Side-chain replacements in a minibinder against a DUF4393 domain protein

Target, a DUF4393 domain-containing protein from Lactobacillaceae: MDNSNDKLHGKDYAWLAVEAAVASVPTFGPALQTAYFGAKNEKRFKRIEEFYNHLSEEVEKVKTQLTSSDEINQYSEQISQYMEKVNNIIESDPTLAKRSMLHNGFLNILKSPSKIDWEQEQYFTSIVPQIDLTDIKLLLGTQKLEPDKWIQIEDVVTFFDTQLDKFYLIGLCERLTNFGLFEKRFGSINMQSSGTVIDTYYRLTDLGRNFLTFTMEPPIAKNQNTNN

Starting design, a three-helix minibinder of 86 residues: SDAYRAILKLFARFIAAIITKRAVIELEAGGDGDEIKKELKKALKRLLKSYKKNNDDPEDIKELEELIEKLLEFFQKLIEEKRRRQ

Co-folded model of the target and the binder:
Amino acid sequence: MDNSNDKLHGKDYAWLAVEAAVASVPTFGPALQTAYFGAKNEKRFKRIEEFYNHLSEEVEKVKTQLTSSDEINQYSEQISQYMEKVNNIIESDPTLAKRSMLHNGFLNILKSPSKIDWEQEQYFTSIVPQIDLTDIKLLLGTQKLEPDKWIQIEDVVTFFDTQLDKFYLIGLCERLTNFGLFEKRFGSINMQSSGTVIDTYYRLTDLGRNFLTFTMEPPIAKNQNTNN
Amino acid sequence: SDAYRAILKLFARFIAAIITKRAVIELEAGGDGDEIKKELKKALKRLLKSYKKNNDDPEDIKELEELIEKLLEFFQKLIEEKRRRQ
């Protein structure tokens, strides 16, 4: 009988969010339940709260650079899908660098959602959990180079303060190539007493540059220009 | 500004839903429903308090309060349904 619960459109969005929260609830095995859920759930709630409190502070700092409320509402579904993926990542991964990448991506979305290639964004967000600090340093190091410059592993070692294993760095370059952030070509083939040697060269792709722009180049606060 | 308020409303509503999703996962994993609801209510009240720091519009605050009440009601119904199955 009582239709007082059939309220305004704002409540429709709230129920949509509740349905998303319960629609595909992930299940954990009993052993993991004991490890994670035998204690209070406070750590996970705090990580989510901390993420959005920090994001709100960053948004306030750049609020004169944000798009209009009409555009936010127009893209609210895409923004909510991004938020769902972000929350799934930060619930399980305390890595500060990944949170920063997701914060920066969020700020770029809120600046201009109409300029976002949403299929590309979905891909970028999907690979963030697989990106380590060493990968980030490698990407940033190659970003500083001339756009057309090809590099070899000998160049890669110079991006790091600490000498890292050469085969580890080869593995990183190959993994970034598999993600599409690097491209690879072969150079000269050399015959040596220890076998055939093929020079391998890597370069940051346009997709890789877009990934770094999305995750590393947020709007920057300006000291004086507050427009309300 | 209007965009900033729209963004904060989107954040608040989505955070409330995610916190509630977490509580549902705990309930399905066999946790104590009454204890989980207590923690859920505490987390949602902290969210409301943080929201009020940045938005003093009475209608916006009322909307979030109503959402929180509905989420707690939804969770209570899940607790009662699980008890009937056991």

The site was largely helical. It included hydrophobic target residues such as W15, V18, F45, I48, Y52, M83, F106 and L110, polar and charged ones such as E49, S56, N87 and E91, and loop residues V25 to F28 and F37. All structures and binding outcomes described here came from computation, and none was measured. Each variant was made from the best design up to that point, called the baseline, and replacements always refer to binder residues.

The first variant combined Y4E, I7V and I15Q in helix 1 with K70F in helix 3. The starting design had no reliable placement on the target, so the old residues had no assignable partners. Predicted binding after these replacements was worse than that of the baseline. The variant also lacked a reliable placement, leaving no contacts to explain the decline.

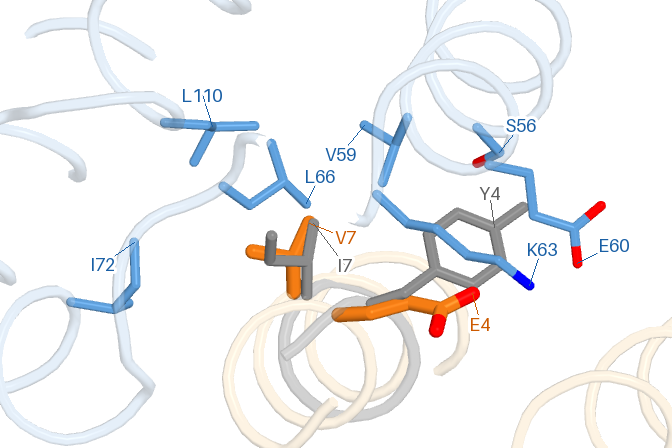
Binder replacements I7V and Y4E near target V59, K63, L66 and L110, with old side chains gray, new ones orange and target residues blue. Each close-up shows one of several predicted models, with close polar atoms joined by dashes; the text counts only contacts that most of the models share.

V24F enlarged a helix 1 side chain that likewise had no known partner. Relative to the baseline, the computed affinity was neither raised nor lowered. F24 made no consistent contact with the target, which may be why the ring added nothing.

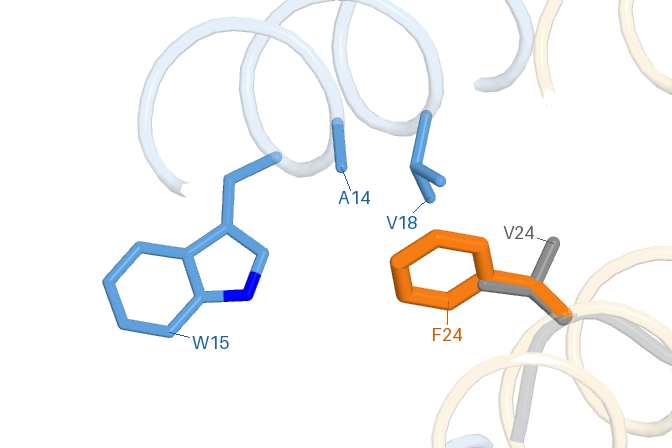
Binder V24F near target A14, W15 and V18, with the old binder superimposed on the new pose.

E26D shortened an acidic helix 1 residue, again without established contacts. Under this replacement, modelled affinity held steady. D26 only grazed target Y36, F37 and N41, probably too lightly to matter.

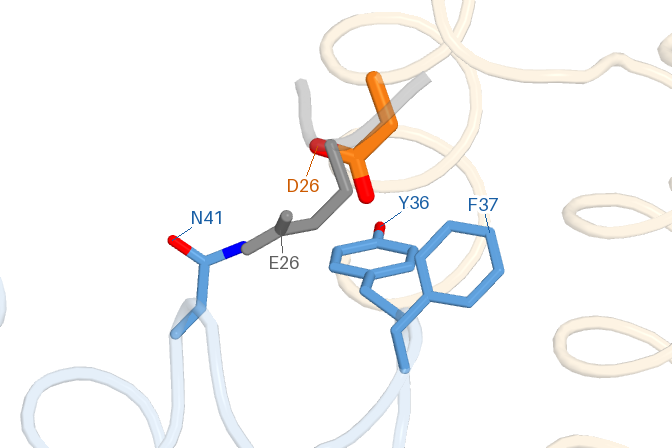
Binder E26D with target Y36, F37 and N41.

F14Y, I18V, I19T and I25L altered four hydrophobic residues along helix 1 of the still unplaced starting design. This variant was expected to bind on par with the baseline. It did not settle into a dependable pose either, and the starting design was retained.

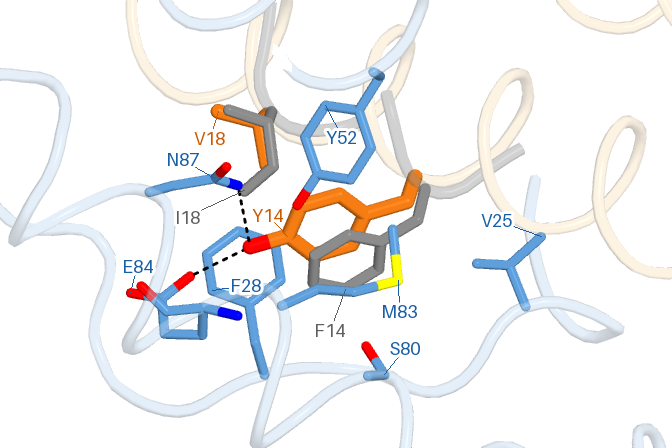
Binder F14Y and I18V with target Y52, M83, E84 and N87.

I18A trimmed a helix 1 side chain, and N54K added a positive charge in helix 2; neither old residue had a defined partner. Together they made predicted binding stronger, and the pair was carried forward. The binder now had a defined pose, with A18 lightly touching target N87 and K54 resting against target S56. The small alanine may have let helix 1 approach more closely, but its effect could not be separated from that of the lysine.

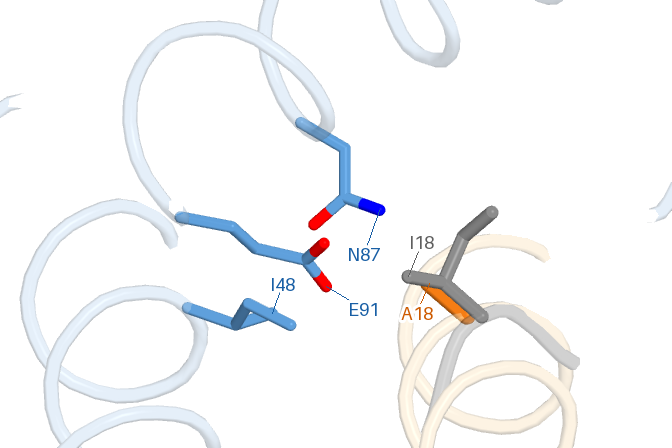
Binder I18A with target I48, N87 and E91.

E26D was next paired with K54E. In the new baseline, binder E26 lay against target N41 and binder K54 against target S56. Computed binding was far worse than that of the baseline, and the pose became uncertain. The shorter aspartate may have fallen short of N41, or the charge reversal may have been unfavorable near target E60. The earlier neutral result for E26D came from an unplaced design and did not settle the question.

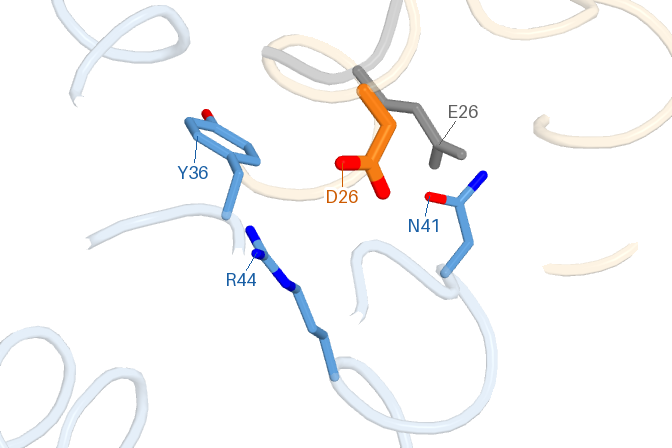
Binder E26D with target Y36, N41 and R44.

L40R and R46Y both fell in helix 2, where L40 brushed target F45 and R46 formed a salt bridge with target E49. The predicted affinity of this variant was sharply lowered, and no dependable pose remained. Tyrosine cannot supply the positive charge for that bridge, which offered a likely reason, although the arginine at position 40 may also have contributed.

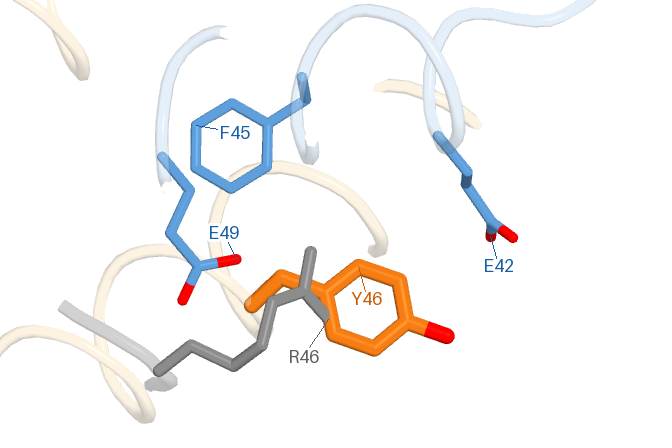
Binder R46Y with target E42, F45 and E49.

Another variant combined L8W, I25L and R46H. Binder L8 had skimmed target Y52 and S56, I25 had lain against target F28, and R46 had paired with target E49. Under these replacements, modelled affinity went down, and the placement again became unreliable. Histidine is shorter than arginine and mostly uncharged, so losing the salt bridge was again a plausible cause. The bulky tryptophan and the reshaped residue 25 could not be excluded.

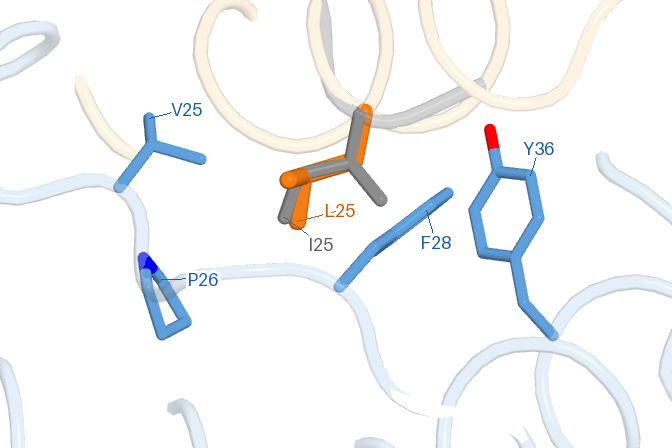
Binder I25L with target V25, P26, F28 and Y36, the variant superimposed on the earlier design's pose.

F11M replaced a helix 1 ring that sat among target Y52, L55, V59, M83, F106 and L110. Binding was expected to be far stronger than the baseline's, and M11 was kept. The methionine packed against target Y52, L55, S56 and F106. Elsewhere, binder L10 reached target S76 and binder A23 reached target F45, while a hydrogen bond from binder S50 to target N53 was lost. A flexible, unbranched side chain probably fitted this hydrophobic patch better than a rigid ring and let the helix settle, even though it touched less of the patch.

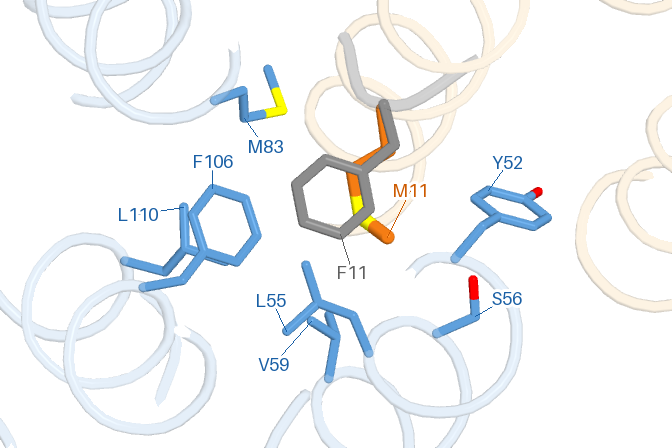
Binder F11M with target Y52, L55, S56, V59, M83, F106 and L110.

I7V and F14S reduced two helix 1 side chains, and S50E added an acid in helix 2. I7 had contacted target L110, F14 had covered target M83 and E84, and S50 had lightly touched target Y52 and N53. The three replacements made computed binding stronger and entered the baseline. V7 contacted target I72 as well as L110, S14 stayed against M83, and E50 remained marginal, while binder A3 gained target L66. Less bulk may have seated helix 1 more snugly, but no replacement was isolated.

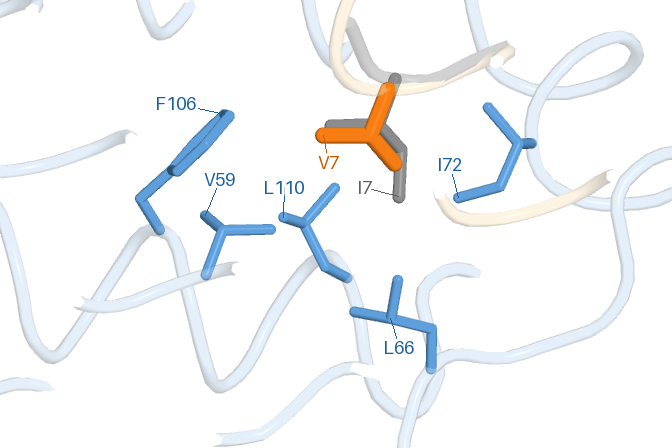
Binder I7V with target V59, L66, I72, F106 and L110.

I15Q, R22V and A29G in helix 1 were combined with A43E in helix 2. I15 had packed against target I48, Y52 and M83, A29 against target Y36, and both R22 and A43 against target F45. Predicted binding was better than that of the baseline, and all four were carried forward. The pose shifted: Q15 kept Y52, V22 lay against target N41, R44 and F45, and G29 grazed target Q33. E43 retained F45 but sat near the like charge of target E49.

Binder S14 now packed against and hydrogen-bonded to target Y52, and V7 traded target I72 for F106, while L10 lost target S76 and A23 lost target F45. Removing an arginine beside target R44 may have relieved repulsion, though the gain belonged to the set as a whole.

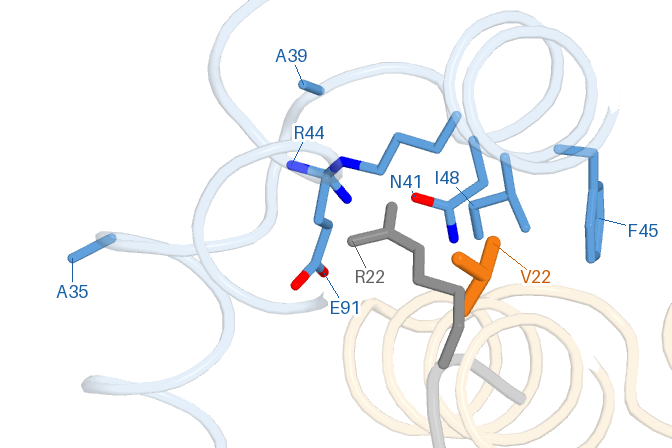
Binder R22V with target N41, R44, F45, I48 and E91.

L8I, E28M, E39R and R85Y addressed peripheral residues across all three helices. L8 had only brushed target S56, E28 target P26 to F28 and Q33, E39 target F45, and R85 target T27. Modelled affinity was neither raised nor lowered, so the baseline stood. R39 packed against F45, but I8 and M28 remained marginal, Y85 had no lasting partner, and binder Y4 lost target L66. These positions probably contributed little, or small gains and losses cancelled.

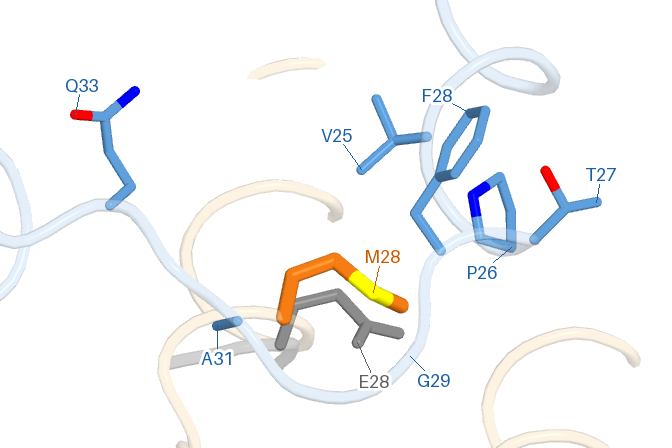
Binder E28M with target V25, P26, T27, F28 and Q33.

Q15L, I25E and E26R changed helix 1 residues that rested on target Y52, F37 and N41, respectively. Under these replacements, predicted affinity went down steeply. In a shifted pose, L15 contacted target I48 and Y52, and R26 kept N41. E25 formed a salt bridge with target R44 but came close to the like charge of target E91. Binder V7 and L10 regained target I72 and S76, whereas R13 lost target A14, and K21 and V24 both lost target V25. Repulsion and the lost packing may have outweighed the new bridge, though any of the three replacements could have been responsible.

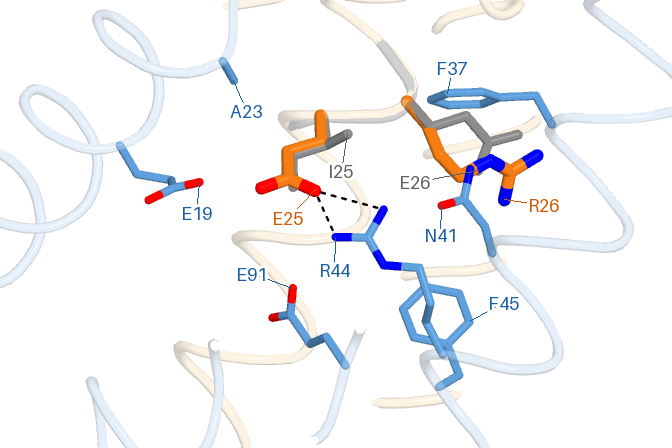
Binder I25E and E26R with target F37, N41, R44 and E91, the old binder superimposed on the new pose.

S14Y put a ring back at position 14, where the serine hydrogen-bonded to target Y52 and N87. Binding was expected to be on par with the baseline's, and serine was retained. Y14 kept a backbone hydrogen bond to N87, packed against target A14, S80, M83 and E84, and hydrogen-bonded to S80. Small packing changes followed elsewhere, and the salt bridge from binder E63 to target K7 was lost. One set of interactions had apparently been exchanged for another of similar worth.

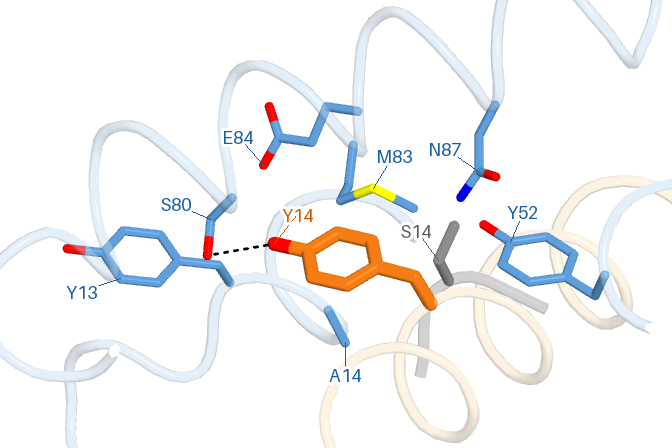
Binder S14Y with target A14, Y52, S80, M83, E84 and N87.

Q15L was then made alone, replacing the glutamine that lay against target Y52. It made computed binding much weaker. L15 added target I48 while keeping Y52, binder V7 and L10 again reached target I72 and S76, and binder K54 hydrogen-bonded to target S56. However, binder V24 lost target V25 and binder E63 lost its salt bridge to target K7. These contacts did not readily explain so large a drop, although the branched leucine may have disturbed the seating of helix 1. This replacement could have accounted for much of the loss seen when it accompanied I25E and E26R.

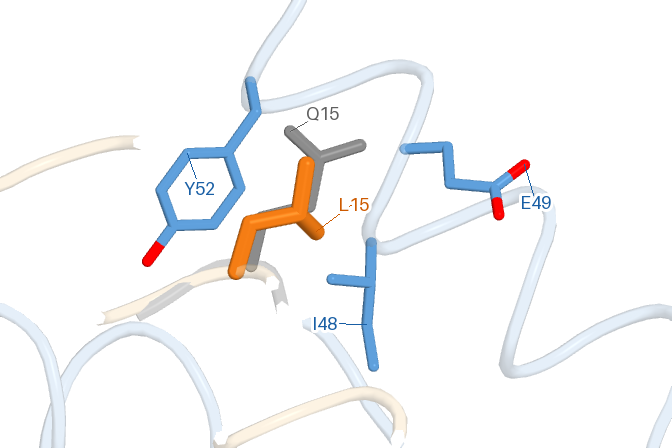
Binder Q15L with target I48, E49 and Y52.

The best design overall carried I7V, F11M, F14S, I15Q, I18A, R22V, A29G, A43E, S50E and N54K. It had a confidently modelled interface and was predicted to bind far better than the starting design.

Its sequence was: SDAYRAVLKLMARSQAAAITKVAVIELEGGGDGDEIKKELKKELKRLLKEYKKKNDDPEDIKELEELIEKLLEFFQKLIEEKRRRQ

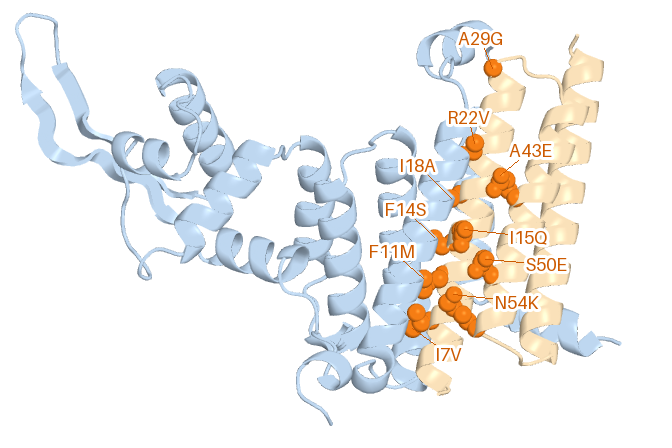
The final complex, with the target pale blue, the binder pale orange and side chains that differ from the start shown as orange spheres.

The predictions favored an interface carried by helix 1, with mostly small or flexible side chains at its center. The clearest preferences, each tested singly, were methionine over phenylalanine at binder position 11, against target Y52, L55 and F106, and glutamine over leucine at position 15, beside target Y52. Position 14 accepted serine or tyrosine, both hydrogen-bond donors. With support only from combined replacements, the predictions also favored valine at 7 against target F106 and L110, alanine at 18 against target I48 and N87, and valine at 22 against target R44 and F45.

Around this center, the favored design kept binder I25 on target F37, E26 on target N41 and K54 on target S56. Salt bridges joined binder R46 to target E49, K21 to target E91, E59 and E63 to target K7, and K70 to target E19, though of these only R46 was varied in a placed design. The predictions argued against leucine at position 15 and, less directly, against removing the charge at 46, placing an acid at 25 or 54, or changing E26. Extra hydrophobic contact alone was a poor guide to predicted affinity.